# Designing a nanobody against a Serratia toxin

Our target is a toxin from Serratia: MPIYKLSVLADEDIYHIVRYTLQHFGLTQAKRYHEELIKVFELLAQNAGLGAECHWVCQDMRRFQYKKHGIYIIKQGDEVLISRVLHQSMDIEALDFPT

Our starting nanobody, numbered sequentially along its chain, is this: EVQLVESGGGVVQPGRSLRLSCAASGFFFIFYAMHWVRQAPGKGLEWIGNILADGTTKYNPSLKSLVTISRDDSTNTLYLQMNSLRAEDTAIYYCARASPGRTSPGYLAYWGKGTLVTVSS

Predicted starting complex, target first:
């Protein structure tokens, strides 16, 4: 069974995304988007080669775009670490990407 | 920041009941499965049970008749009701949050510091 894990920072990223969605679009949309992100994490766990290489961030890091968010992943043995989930407009150069 | 703070522990006589609380913050409590786990002195971790986002519960079969897990989504609080307490129930009791999208005890990413329950005459 494919496995994904979230970094502490990715978990916080999800919190902020859900809070934003709740504030602007309501609870139904916030629950829906949260569930959609989970399905994407499951897909990435099964297909860690999806997305584009972003070695300028970190060696072996890949970025998968979903709607307005980039999902940053790194394969670690038989599992995938979700390093960050960041809005496409964010300046990523100053951000930490857990590995 | 995910924070889980257990309370309600203390010294209690055998045969009594006790309710533990876990205050959750830093995440949307209503989206996550929550768990209780305990560790008796000198022993390993023992899973007590969980409660899913929809309120469905599952319990360790050895403890099922003695415990009830509930949640109050309006106050972001997880509860553990323990009845007919025995000396062997002396332990540190932890609440834990599952990883996003996970419900099994193998995916407990965040833990509180625990609350001590001592069952003693």
């Amino acid at each position: 069974m494919p496995i994904y894990k979230l970094s502490v920072l990715a978990d916080e990223d999800i919190y902020h995304i859900v809070r934003y969605t709740l504030q602007h679009f309501g609870l139904t949309q916030a629950k829906r988007y949260h569930e959609e992100l989970i399905k994407v994490f499951e897909l990435l766990a099964q297909n860690a080669g999806l997305g584009a290489e972003c070695h300028w961030v970190c060696q072996d890091m890949r970025r998968f775009q979903y709607k307005k968010h980039g999902i940053y992943i790194i394969k670690q043995g038989d599992e995938v670490l979700i390093s960050r989930v960041l809005h496409q407009s964010m300046d990523i150069e100053a951000l930490d990407f857990p590995t | 920041e995910v924070q889980l703070v257990e309370s309600g522990g203390g010294v209690v006589q055998p045969g009594r009941s006790l309710r533990l609380s876990c205050a959750a913050s830093g995440f949307f409590f209503i989206f996550y499965a929550m768990h209780w786990v305990r560790q008796a002195p000198g022993k390993g971790l023992e899973w007590i049970g969980n409660i899913l986002a929809d309120g469905t519960t599952k319990y360790n079969p050895s403890l099922k008749s003695l415990v009830t897990i509930s949640r109050d989504d309006s106050t972001n609080t997880l509860y553990l009701q323990m009845n007919s307490l025995r000396a062997e129930d002396t332990a540190i009791y932890y609440c834990a949050r599952a990883s996003p999208g996970r419900t099994s005890p193998g995916y407990l990413a965040y833990w509180g510091k625990g609350t001590l329950v001592t069952v003693s005459s």

Every structure and every change in binding I describe is a computational prediction, unconfirmed by measurement.

## Y32S

If Y32S is tested, it is expected to come out behind its parent, the starting design. In the binder's CDR1 loop, Tyr32 only grazes the target's Ile14 and His34, yet with serine the candidate has no reliably modelled placement. Those light contacts explain little, though the ring may help shape the loop. We keep tyrosine.

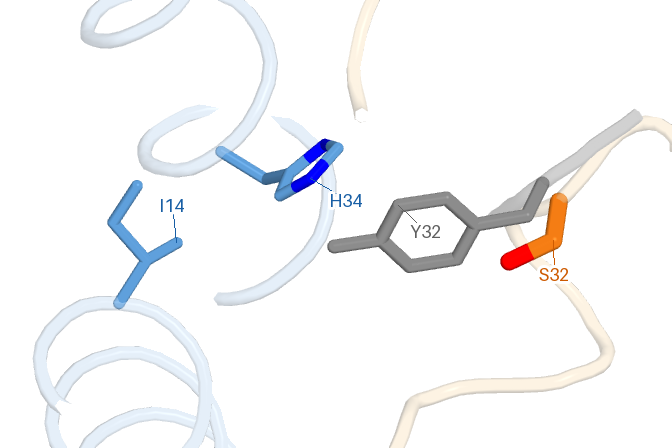
Y32S is shown with the old side chain in gray, the new one in orange, and target residues Ile14 and His34 in blue. Each close-up shows one of several predicted models, with close polar atoms joined by dashes; the discussion ignores those that don't recur across predictions.

## R102M

Here's my read on R102M: probably a gain in predicted affinity. In the binder's CDR3 loop, Arg102 rests against Tyr4 on a target strand. Methionine keeps that contact and also reaches the neighboring Ile3. A flexible, uncharged side chain plausibly suits this hydrophobic patch better than a charged one. This candidate becomes the parent.

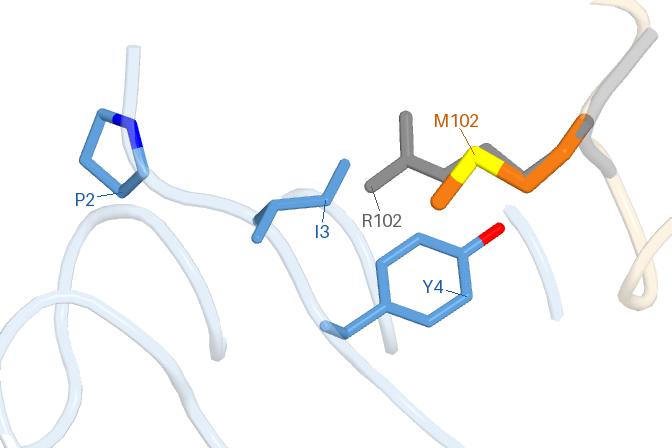
R102M appears beside the target's Pro2, Ile3 and Tyr4.

## F31G

When F31G is introduced into the parent, predicted binding is greatly weakened. The binder's Phe31, in CDR1, nestles among the target's helical residues Val18, Leu27, Lys31 and His34, whereas glycine merely brushes His34.

The binder's Phe28 also shifts, leaving the target's Tyr15, Arg19 and Leu22 for Leu27, Ala30 and Lys31. It seems to move into the vacated space at the expense of its own site. Phe31 stays.

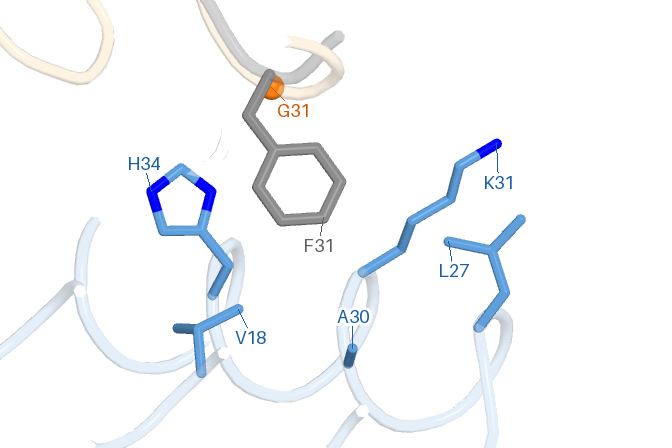
F31G is shown with the target's Val18, Leu27, Ala30, Lys31 and His34.

## F28H

If F28H is tested, the prediction puts it far behind the parent. Phe28 in CDR1 lies along a target helix, against Tyr15, Val18, Arg19 and Leu22. With histidine, no convincing bound arrangement emerges. I infer that its smaller, more polar ring is a poor partner for this largely greasy surface. We leave the swap behind.

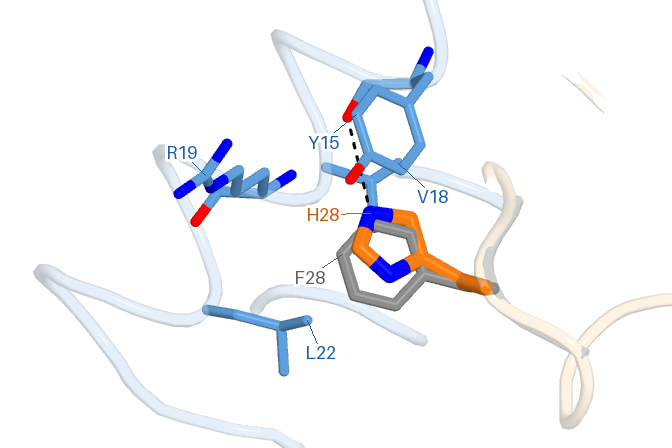
F28H appears alongside the target's Tyr15, Val18, Arg19 and Leu22.

## F27Y

My read on F27Y is probably no real difference in predicted affinity. This CDR1 position just skims the target's Tyr15, whether it holds phenylalanine or tyrosine. The added hydroxyl apparently finds nothing useful to do at the edge of the interface, and the parent keeps Phe27.

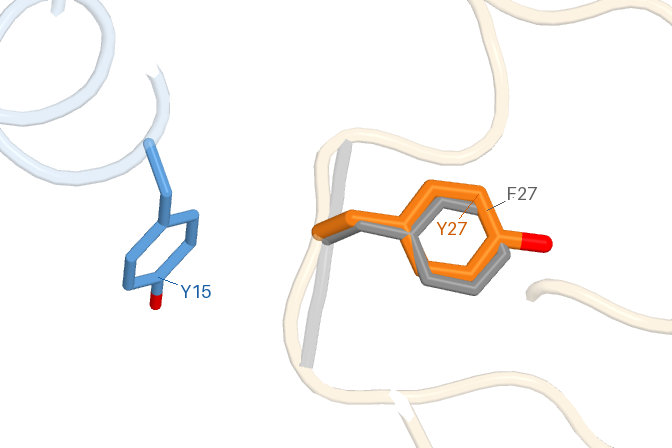
F27Y is shown near the target's Tyr15.

## I30M and R97V

When I30M and R97V enter the parent together, computed binding falls sharply. In the parent, Ile30 of CDR1 hardly meets the target's Leu27, while Arg97 of CDR3 forms a salt bridge with the target's Asp11. The candidate cannot be placed with confidence.

Valine has no charge to pair with aspartate, so I suspect the lost bridge, but we cannot separate the two swaps. Neither goes forward.

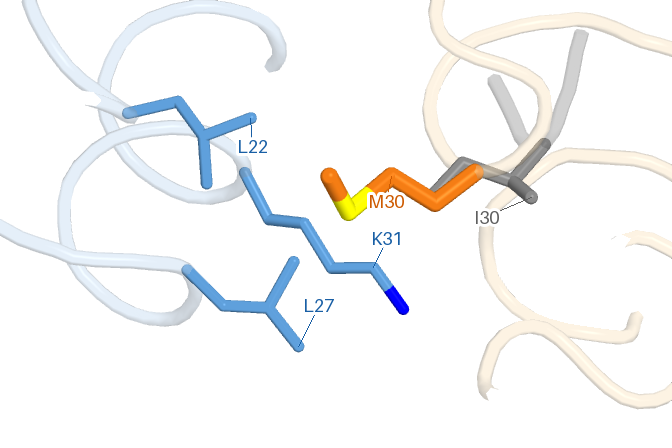
I30M appears with the target's Leu22, Leu27 and Lys31.

## R97Y and P100Q

If R97Y and P100Q are tested together, they are predicted to trail the parent by a wide margin. Both sit in CDR3. Tyrosine removes the charge that pairs with the target's Asp11. Glutamine replaces a proline that leans on the target's Leu6 and makes a backbone hydrogen bond to its Tyr4.

No dependable complex emerges. That fits a need for the salt bridge, although a polar glutamine near leucine could also contribute. The parent is unchanged.

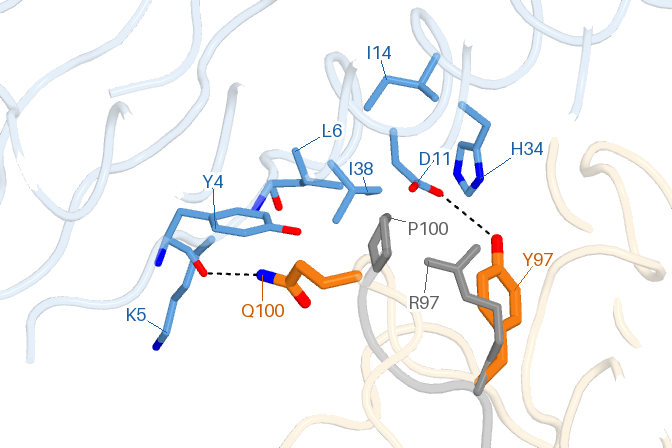
R97Y and P100Q are shown with the target's Tyr4, Lys5, Leu6, Asp11, Ile14, His34 and Ile38.

## S99Y and P100A

Here's my read on S99Y with P100A: probably higher affinity, as modelled. In CDR3, Ser99 has no lasting contact with the target, while tyrosine settles against the target's strand residues Lys5 and Leu6. Next door, alanine gives up proline's contact with Leu6 but preserves the backbone hydrogen bond to the target's Tyr4.

The new ring may cover the strand better, and removing proline may let the loop adjust, so the credit belongs to the pair. Both swaps pass into the new parent.

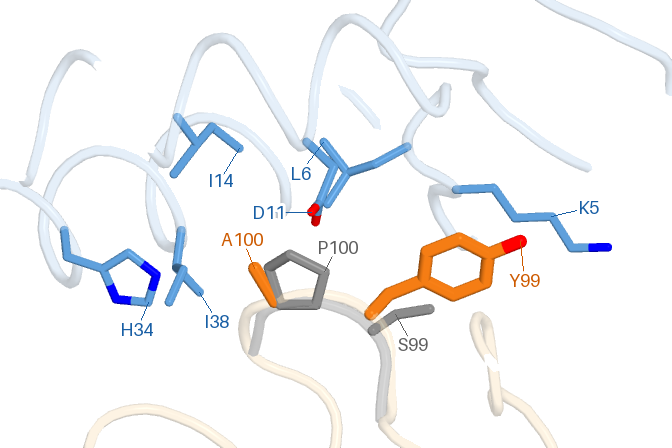
S99Y and P100A appear with the target's Lys5, Leu6, Asp11, Ile14, His34 and Ile38.

## Y99W

When Y99W is introduced, binding is predicted to weaken. The binder's Tyr99 lies against the target's Lys5 and Leu6. Tryptophan holds on to Leu6 but trades Lys5 for the target's Asp11. The bulkier ring may simply fit less comfortably beside this strand. We stay with tyrosine.

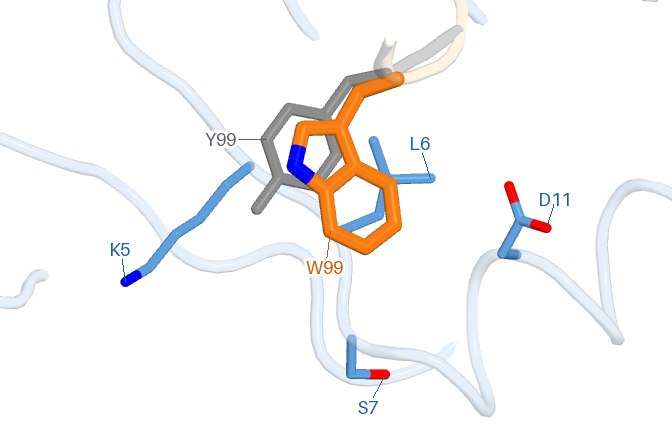
Y99W is shown beside the target's Lys5, Leu6, Ser7 and Asp11.

## F28L

If F28L is tested, it is expected to come out level with the parent. Leucine in this CDR1 position retains the target's Tyr15 and Val18 as partners, but no longer reaches Arg19 or Leu22. Set that beside the histidine candidate, and hydrophobic character seems to matter more here than having a ring. With no clear gain, Phe28 remains.

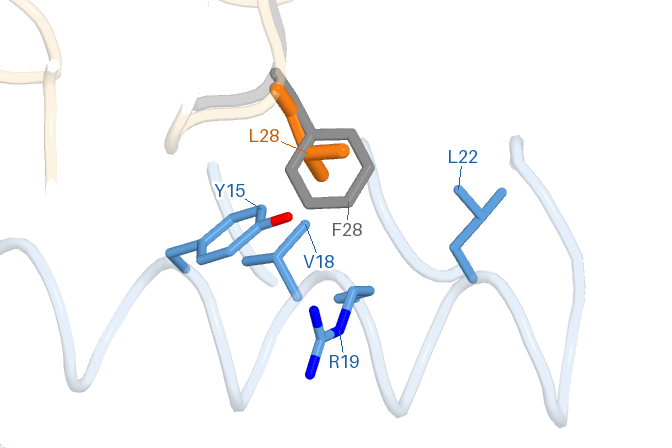
F28L appears against the target's Tyr15, Val18, Arg19 and Leu22.

## G101W

My read on G101W is probably a large loss in predicted affinity. Gly101 in CDR3 makes only glancing contact with the target's Tyr4 and Ile38, and the tryptophan candidate has no trustworthy bound position. There may be no room for so large a ring, or the loop may need a backbone shape that glycine adopts easily. We keep glycine.

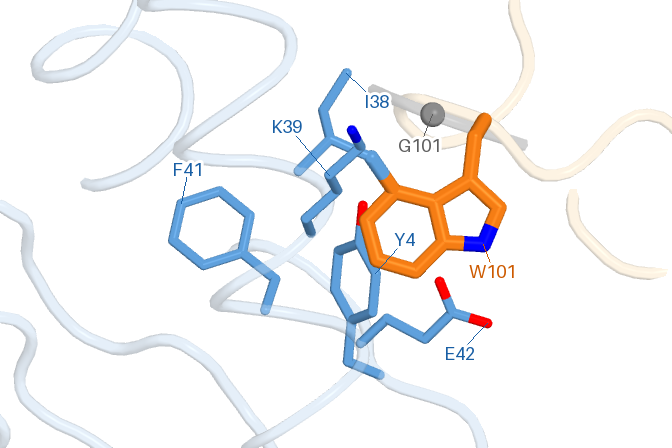
G101W is shown with the target's Tyr4, Ile38, Lys39, Phe41 and Glu42.

## A100M

When A100M goes into the parent, predicted binding is left essentially unchanged. The binder's backbone hydrogen bond to the target's Tyr4 persists, and methionine extends to the target's Leu6, Ile14, His34, Leu37, Ile38 and Phe41.

You might expect all that hydrophobic contact to help, and the contacts alone don't explain why it doesn't. Perhaps the cost of confining a flexible side chain offsets it. Alanine stays.

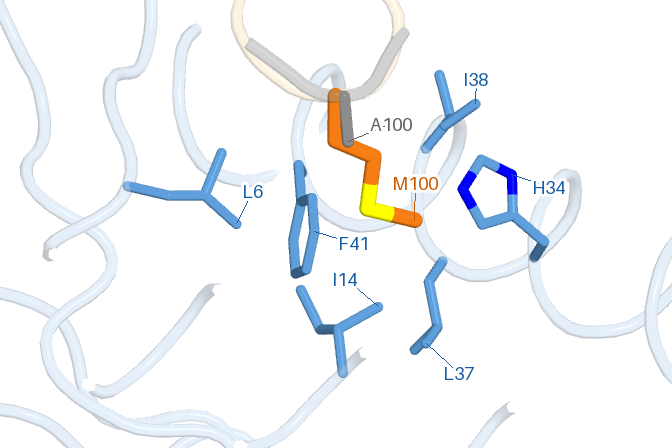
A100M appears among the target's Leu6, Ile14, His34, Leu37, Ile38 and Phe41.

## Y32W

If Y32W is tested, it is predicted to land well behind the parent. Tyr32 in CDR1 now lightly brushes the target's Asp11, Ile14 and His34, and tryptophan leaves the binder's placement uncertain. Since both a smaller and a larger residue do worse, I suspect tyrosine's size and shape matter to the local structure. It stays in place.

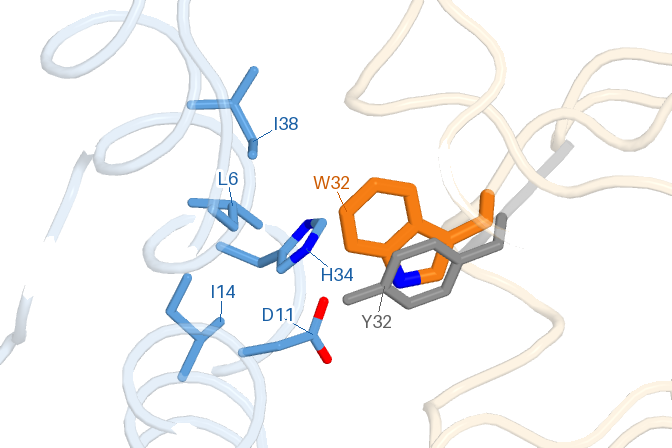
Y32W is shown with the target's Leu6, Asp11, Ile14, His34 and Ile38.

## A98P

Here's how I read A98P: probably a gain in computed affinity. Neither alanine nor proline at this CDR3 position keeps steady contact with the target, so contacts offer no explanation. Proline restricts the backbone, and it may hold the binder's neighboring Arg97 and Tyr99 ready to meet their partners. This candidate becomes the parent.

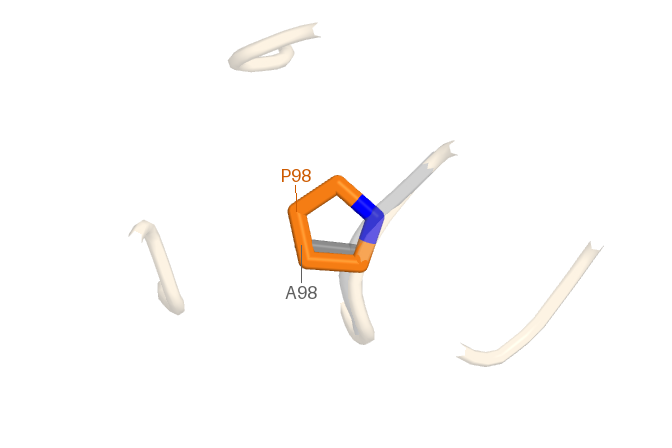
A98P is shown with no target residue close enough to be drawn.

## M102W

When M102W is introduced, modelled binding stays about the same. In the current parent, Met102 of CDR3 rests on the target's Tyr4 alone. Tryptophan covers both Ile3 and Tyr4 and adds a hydrogen bond to the Tyr4 backbone. Those additions bring no clear benefit, which suggests that either hydrophobic side chain serves this patch. We keep methionine.

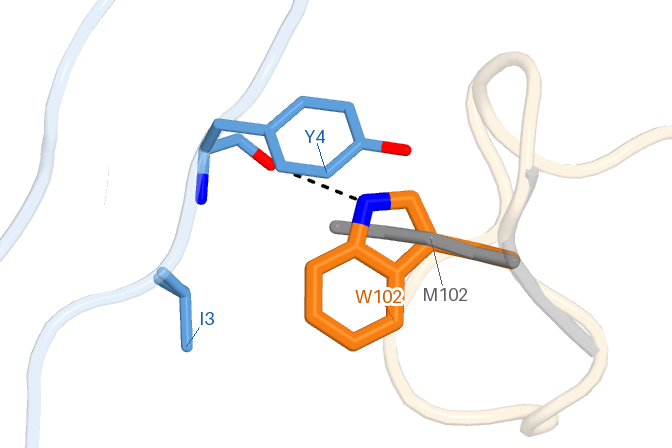
M102W appears beside the target's Ile3 and Tyr4.

## G26S

If G26S is tested, the prediction has it level with the parent. Glycine and serine at this CDR1 position both make only faint contact with the target's Tyr15. A small polar side chain seems to be tolerated at the rim without contributing much, and Gly26 remains.

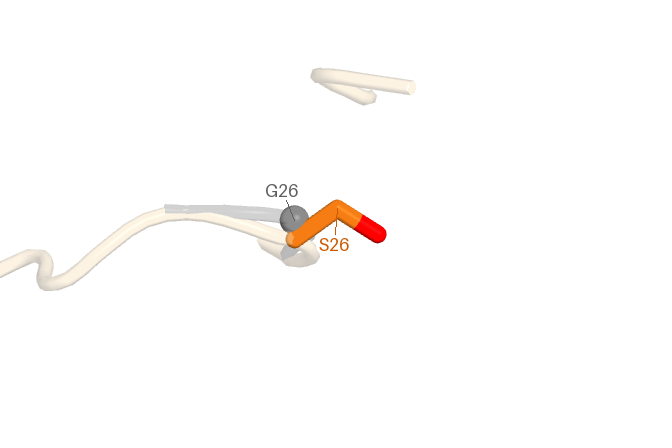
G26S is shown without target residues, as none is near enough to be drawn.

## Y99W and A100V

My read on Y99W with A100V is probably a loss in predicted affinity. In CDR3, tryptophan this time keeps tyrosine's contacts with the target's Lys5 and Leu6. Valine preserves the backbone hydrogen bond to the target's Tyr4 and adds contacts with its Leu6, His34, Ile38 and Phe41. Elsewhere, the binder's Phe31 loses touch with the target's Ala30.

Y99W did worse on its own in an earlier parent, so it is a plausible cause, though valine's share is unknown. Neither swap is kept.

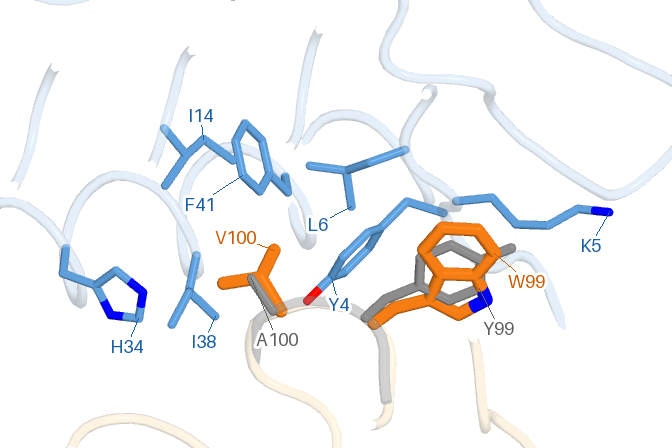
Y99W and A100V appear with the target's Tyr4, Lys5, Leu6, Ile14, His34, Ile38 and Phe41.

## The resulting design

The best design carries A98P, S99Y, P100A and R102M. It is predicted to do far better than the starting nanobody, and its interface is modelled with confidence.

Here is its sequence: EVQLVESGGGVVQPGRSLRLSCAASGFFFIFYAMHWVRQAPGKGLEWIGNILADGTTKYNPSLKSLVTISRDDSTNTLYLQMNSLRAEDTAIYYCARPYAGMTSPGYLAYWGKGTLVTVSS

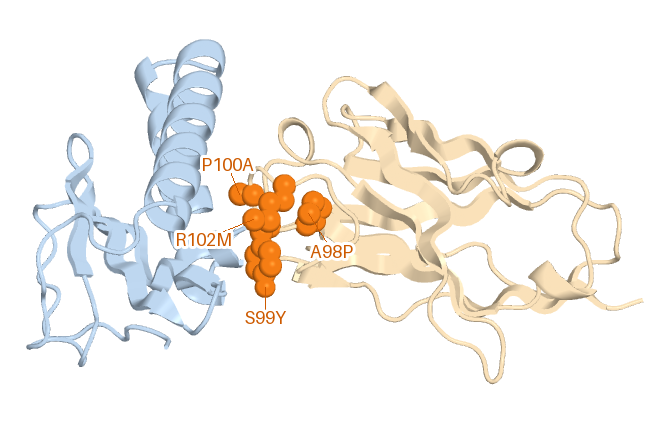
The whole complex shows the target in pale blue and the binder in pale orange, with side chains that differ from the start as orange spheres.

## What this target wants from a binder

On the target's helices, the predictions favor substantial hydrophobic side chains from CDR1. The binder's Phe28 covers the target's Tyr15, Val18, Arg19 and Leu22, with leucine an acceptable substitute. The binder's Phe31 fills the adjoining target patch of Val18, Leu27, Ala30, Lys31 and His34.

In CDR3, they favor keeping Arg97 paired with the target's Asp11, which the binder's Tyr110 also contacts. Along the target's strand, they favor the binder's Tyr99 against Lys5 and Leu6, a backbone hydrogen bond from position 100 to Tyr4, and a hydrophobic residue at 102 over that same tyrosine. The binder's Tyr107 covers the target's Ile3. Alanine is enough at position 100, and proline at 98 helps, perhaps by shaping the loop.

The predictions argue against histidine at binder position 28, glycine at 31, serine or tryptophan at 32, and tryptophan at 99 or 101. Replacing Arg97 also looks risky, though we only see that alongside other swaps. Overall, they favor side chains matched to their site in size and chemistry, and extra contacts alone do not ensure a gain.